# Changes to a minibinder against ribosomal protein bS6

The target was small ribosomal subunit protein bS6 from Neorickettsia.

Target sequence: MPSHIYECVFLASSSLSEGGVSNLMDNFNAAFAENNIKVLRQENWGSLALAYRIKNHTKANYFMFVVSAEPSALQKFEAKLKYNDLVLRYLLQRKREFKVPDGAISLKLPQYQQ

Starting minibinder: QLFDEIGDIIVDLPQNKTQTVLAKNGYRVIFSVNRDPDGEPNEFLAYVEIKDKDGEFVFSFGEYVTLKPDEFVRFILVR

Predicted complex (target, then binder):
Amino acid sequence: MPSHIYECVFLASSSLSEGGVSNLMDNFNAAFAENNIKVLRQENWGSLALAYRIKNHTKANYFMFVVSAEPSALQKFEAKLKYNDLVLRYLLQRKREFKVPDGAISLKLPQYQQ
Amino acid sequence: QLFDEIGDIIVDLPQNKTQTVLAKNGYRVIFSVNRDPDGEPNEFLAYVEIKDKDGEFVFSFGEYVTLKPDEFVRFILVR
């Protein structure tokens, strides 16, 4: 099965200690390995301000990975990511064909009029 | 750019719903707003997934949102 290159961005709770950040990074790497996903590059950008509050956080720890993965394997990884309470937001994209600019996806929370 | 290939998409999706949009060039875009079973009662995952014409995973995005009972999520996918 052919692998593709994916960029994976994770925004995680800003309330983590330095040890907590290191443990989360280890958990990401272990989850990639469990799914036979090869990590090509990983970055920790530290705690950065959010443009808006997510799960009552105004800052988040930013993680970025570049991986080689079969598409189905990355989706299996994603399924486990959805249950990680420390992750506030994530984005996974196939790197070569696409580059999603900042602001390309936005969410609004309107309510129905009566 | 991704949204040049699939076109601009705006979807209003109520809580606990899933919707699929057949986009340009054979892309399929899946939206959902599902309650986080392990989170607070009003926490939902706003989710977008894109597969190409061959059904292969291209893109996903997830963000937790807090929703009041009368709120829905408007997804705006534009350049």

All structures and binding effects here were computed rather than measured, and may be mistaken.

## G62->S

G62->S appeared beneficial to predicted binding. Binder G62, in strand 5, made a backbone hydrogen bond with target Y90. Serine kept that bond and added side-chain packing against the same tyrosine, which may have made the strand pairing more snug. This mutant became the incumbent, the design on which further changes were made.

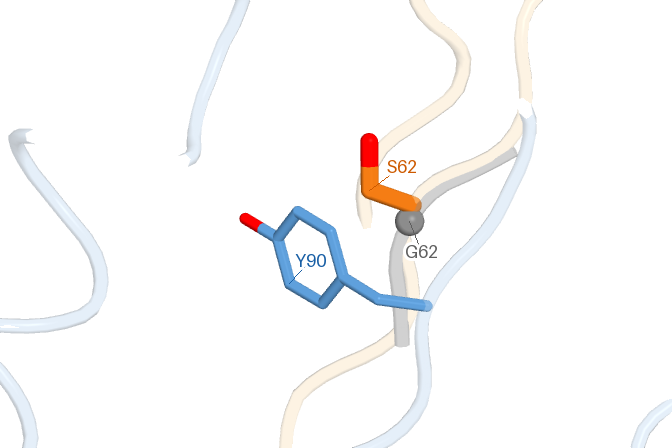
G62->S beside target Y90, with the old side chain in gray, the new one in orange and the target in blue. The close-ups each come from a single predicted structure, whose polar contacts are dashed; the text goes by what most predictions agree on, which may be fewer bonds.

## E56->Q/E71->W

Grafting E56->Q/E71->W onto the incumbent greatly loosened its modelled grip. Binder loop residue E56 had formed a salt bridge with target R94, hydrogen-bonded to H4 and rested against M1 and P71. Glutamine retained only the P71 contact. At binder position 71, tryptophan traded glancing contacts with target P110 and Y112 for packing against Q113. The lost salt bridge was a plausible cause, although the two changes were not separated.

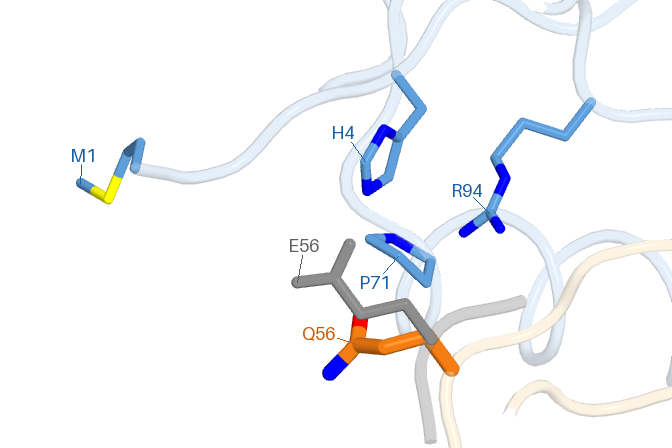
E56->Q with target M1, H4, P71 and R94.

## E43->D

Predicted engagement of the target by the E43->D mutant waned sharply. At this position in binder strand 4, both acids only grazed target K55. Elsewhere, binder D36 lost its packing against target Y83, but the local contacts did not explain so large a drop.

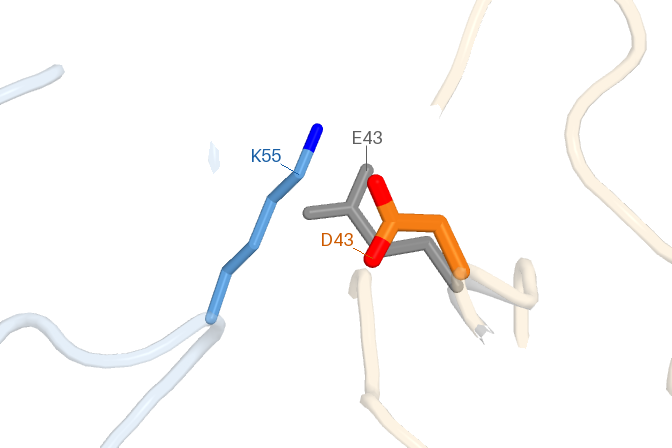
E43->D near target K55.

## D52->E

The binder with D52->E was predicted to be a comparable hit to the incumbent. Either acid in this binder loop formed a salt bridge with target R94 while lying near the like-charged E97. The extra methylene apparently left that balance intact, and the incumbent kept D52.

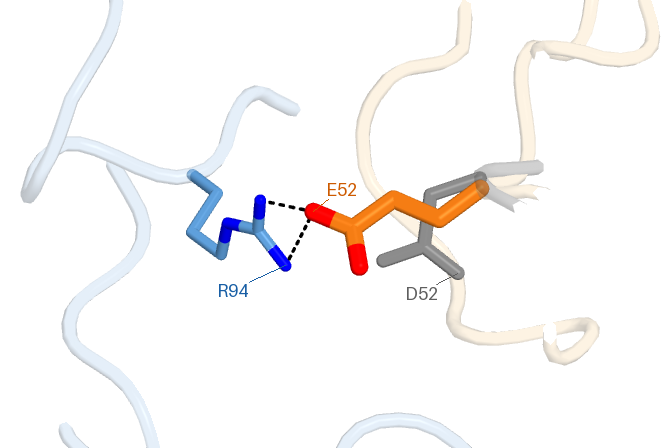
D52->E with target R94.

## S62->A

The S62->A mutant lost much of its predicted affinity. Binder S62 had both paired with and packed against target Y90, whereas the alanine mutant could not be placed reliably on the target. The hydroxyl may have mattered, but glycine also lacked one and had supported the pairing, so the size of the loss remained unexplained.

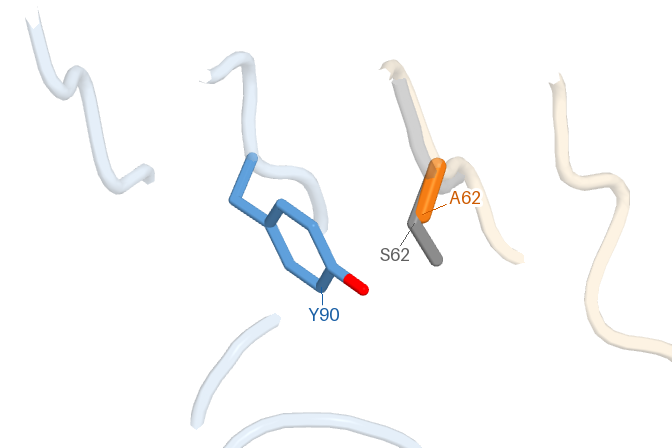
S62->A laid onto the incumbent's pose, beside target Y90.

## Q19->R

Q19->R appeared inconsequential for predicted binding. Position 19 lay in binder strand 2, where neither glutamine nor arginine made lasting contact with the target. The added positive charge presumably had no partner within reach, and the change was not kept.

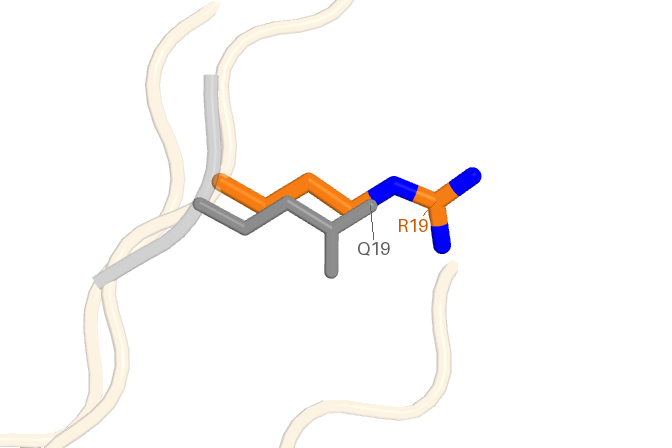
Q19->R, with no target residue close enough to be drawn.

## Y47->E

Grafting Y47->E onto the incumbent loosened its computed grip. Binder Y47, in strand 4, had hydrogen-bonded to target E78 and lain against both E78 and K82. Glutamate gained a salt bridge with K82 but brought a negative charge close to E78, and binder E49 lost its hydrogen bond to target Q75. A neutral aromatic able to donate a hydrogen bond seemed better suited to this patch of mixed charge.

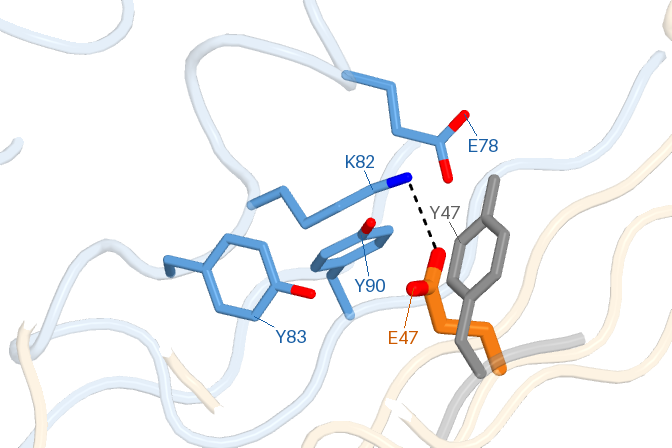
Y47->E among target E78, K82, Y83 and Y90.

## F57->W/S62->R

Modelled engagement by the F57->W/S62->R mutant waned. In the binder loop, tryptophan kept phenylalanine's packing against target Y6, L74, Q75 and L92, but the backbone hydrogen bond to Y6 disappeared. Binder R62 still paired with target Y90 and added hydrogen bonds to the backbone of target L81, K82, V87 and L88.

Meanwhile, binder D36, L45 and E49 lost contacts with target Y83, K82 and Q75, respectively. The bulkier residues may have gained their interactions at the expense of existing ones, though neither could be blamed alone.

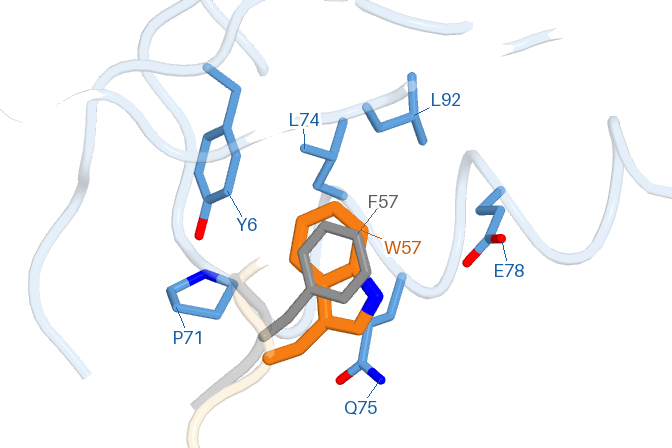
F57->W among target Y6, P71, L74, Q75, E78 and L92.

## E43->W

The binder with E43->W was a comparable hit to the incumbent in the predictions. Tryptophan packed against target K55, which glutamate had only brushed. Aromatic rings often lie well along lysine's carbon chain, but here the contact brought no evident benefit, and E43 stayed.

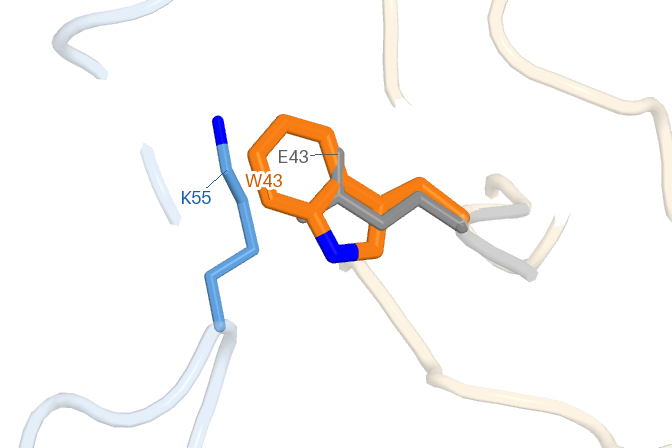
E43->W beside target K55.

## K51->I/F75->S

The K51->I/F75->S mutant lost a great deal of computed affinity. In binder strand 4, lysine and isoleucine alike scarcely reached target Q75. In strand 6, F75 had packed against target L107, whereas serine only skimmed S106 and L107. Binder Y47 also let go of target E78, and binder D36 of target Y83. Removing a hydrophobic partner for L107 could have contributed, but neither change was tried alone.

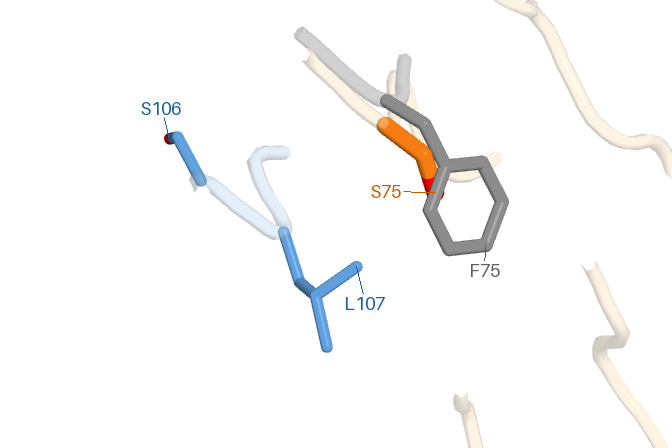
F75->S with target S106 and L107.

## E49->A/S60->R

E49->A/S60->R appeared severely detrimental to predicted binding. Binder E49 in strand 4 had hydrogen-bonded to target Q75. Binder S60 in strand 5 had hydrogen-bonded to target E78 and paired with the backbone of L92. No dependable bound arrangement emerged for the mutant. Although arginine would complement the charge of E78, it may have been too large for the site, and losing the Q75 bond may also have mattered.

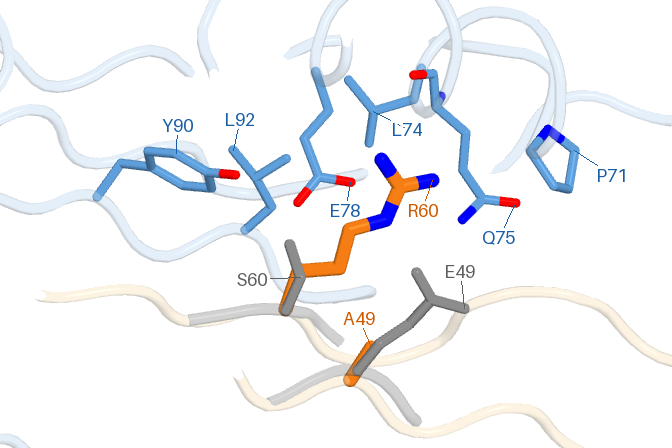
E49->A/S60->R laid onto the incumbent's pose, with target P71, L74, Q75, E78, Y90 and L92.

## E56->P

Grafting E56->P onto the incumbent drastically loosened its predicted grip, leaving its position on the target uncertain. Proline could not supply the salt bridge to target R94 or the side-chain hydrogen bond to H4, and its ring may have strained the binder loop. Along with the earlier mutant containing E56->Q, this suggested that the acid mattered here.

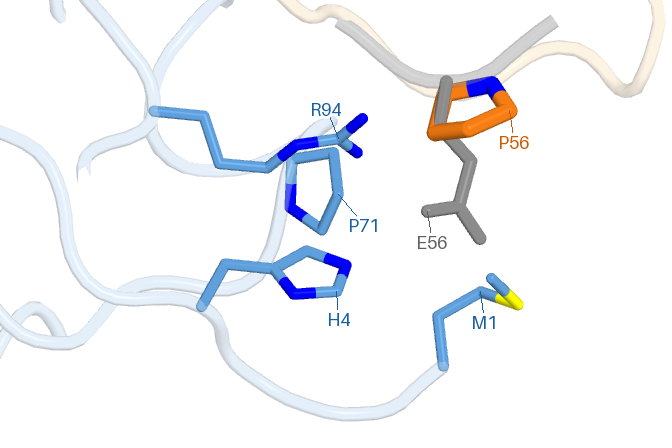
E56->P laid onto the incumbent's pose, with target M1, H4, P71 and R94.

## L45->I/F61->Y

Computed engagement by the L45->I/F61->Y mutant waned steeply. Binder L45 in strand 4 had rested against target K82 and Y83, while isoleucine hardly reached K82. In strand 5, tyrosine kept the contacts of binder F61 with target R89 and L91 but lost I105 and L107. Binder D36 also left target Y83. Altered branching at 45, a hydroxyl among hydrophobic neighbours at 61, or both could have spoiled the fit.

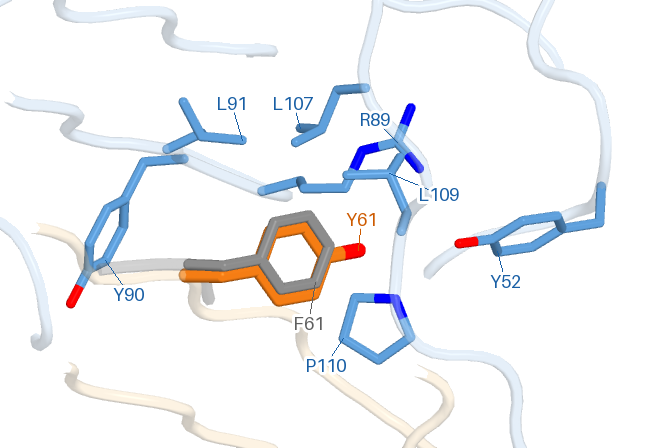
F61->Y among target Y52, R89, Y90, L91, L107, L109 and P110.

## Y64->R

The binder with Y64->R was predicted to be a far weaker hit than the incumbent. Binder Y64, in strand 5, had packed against target K55 and L88 and paired with the L88 backbone. The mutant yielded no trustworthy complex. Replacing the ring with a positive charge near K55 may have combined lost packing with repulsion.

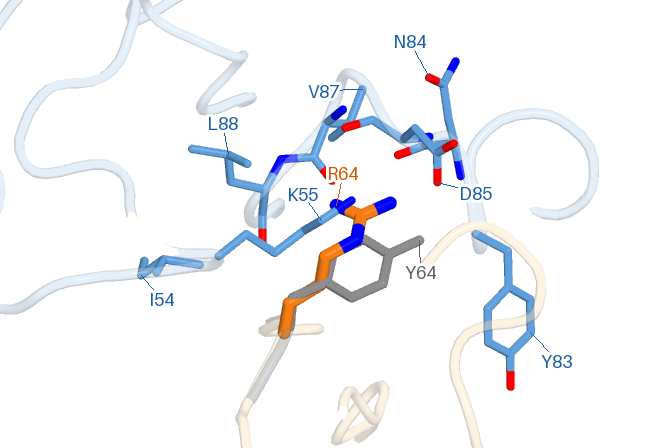
Y64->R laid onto the incumbent's pose, with target I54, K55, Y83, N84, D85, V87 and L88.

## Q1->S/F72->S

The Q1->S/F72->S mutant gained predicted affinity. At the binder's N-terminus, serine gave up a faint contact with target K99. Binder loop residue F72 had only brushed target L109 and P110, and its replacement only brushed Q113. Elsewhere, binder F57 regained packing against target P71, but so had some weaker mutants. The contacts did not explain the gain or assign it to either change. Both were carried forward with S62 as the new incumbent.

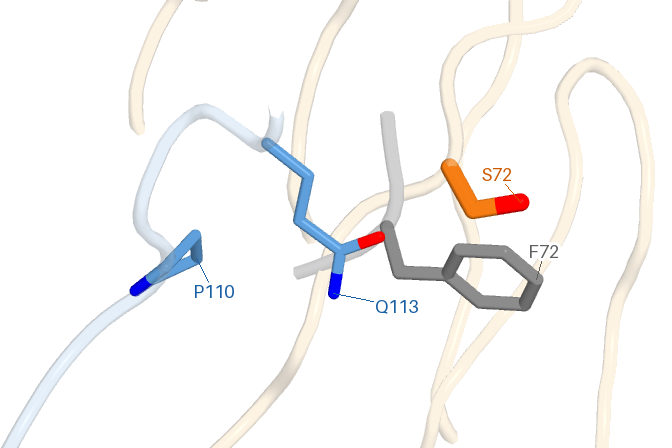
F72->S near target P110 and Q113.

## S1->Q/S62->G

S1->Q/S62->G appeared detrimental to modelled binding. Neither residue at binder position 1 held a steady contact. Glycine at 62 kept the backbone bond with target Y90 but lost the packing against it, while binder Y64 gained a hydrogen bond to the backbone of target K82. The result agreed with the earlier benefit of G62->S alone, although position 1 may also have contributed.

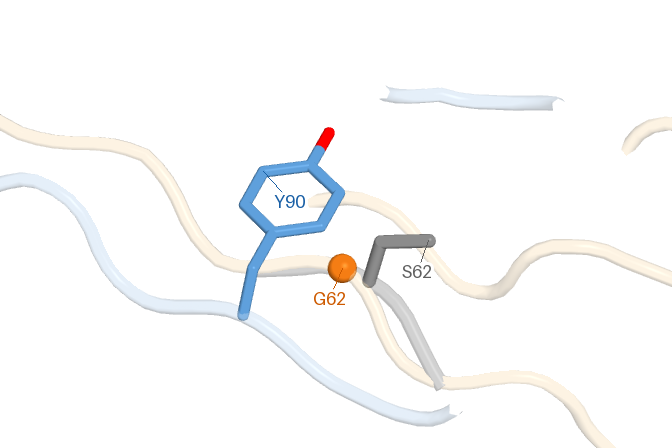
S62->G beside target Y90.

## L45->F

Grafting L45->F onto the incumbent loosened its expected grip. Binder L45 had packed against both target K82 and Y83. Phenylalanine reached only Y83, and binder D36 lost its own contact with that tyrosine. Since isoleucine had also lost packing here, leucine's shape seemed to matter more than hydrophobicity alone.

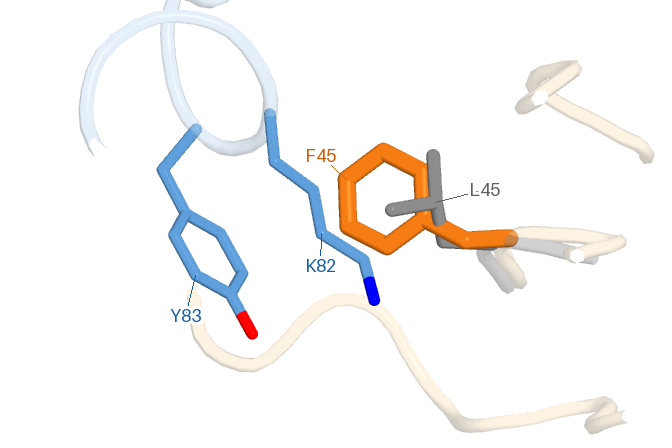
L45->F with target K82 and Y83.

## Q1->S/G62->S/F72->S

The best design overall carried Q1->S/G62->S/F72->S. It was predicted to bind far better than the starting minibinder, with a confidently modelled interface.

Final sequence: SLFDEIGDIIVDLPQNKTQTVLAKNGYRVIFSVNRDPDGEPNEFLAYVEIKDKDGEFVFSFSEYVTLKPDESVRFILVR

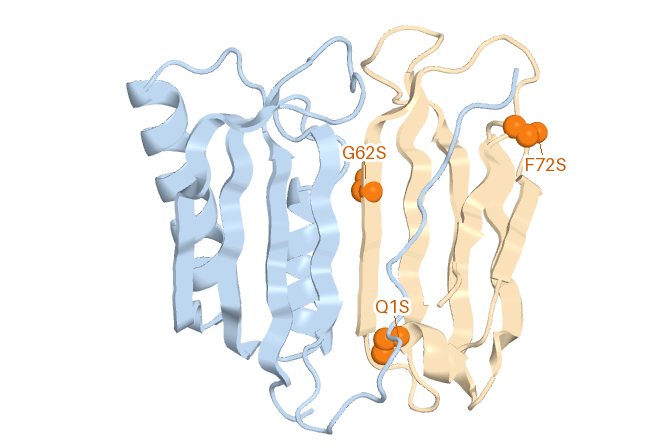
The final complex, with the target in pale blue, the binder in pale orange and the side chains of Q1->S/G62->S/F72->S as orange spheres.

The predictions favored a binder whose strand 5 paired with the target's strand, joining binder V58, S60, S62 and Y64 to target R94, L92, Y90 and L88. Along that binder strand, they preferred serine at 62 and tyrosine over arginine at 64. A small polar residue at 60 and phenylalanine at 61 also seemed suitable, as did phenylalanine at 57 and 75, though that evidence came only from paired changes.

Around the strand, they favored acids at binder 52 and 56 facing target R94, tyrosine at binder 47 across target E78 and K82, and leucine at binder 45 against target K82 and Y83. Serines at binder 1 and 72 helped as a pair, while arginine at 19 and tryptophan at 43 added nothing evident.

The binder substitutions to avoid, by these predictions, were alanine at 62, proline at 56, arginine at 64, glutamate at 47, phenylalanine at 45 and, for unclear reasons, aspartate at 43. Packing between binder D36 and target Y83 also looked worth preserving, since its loss repeatedly accompanied weaker predicted binding.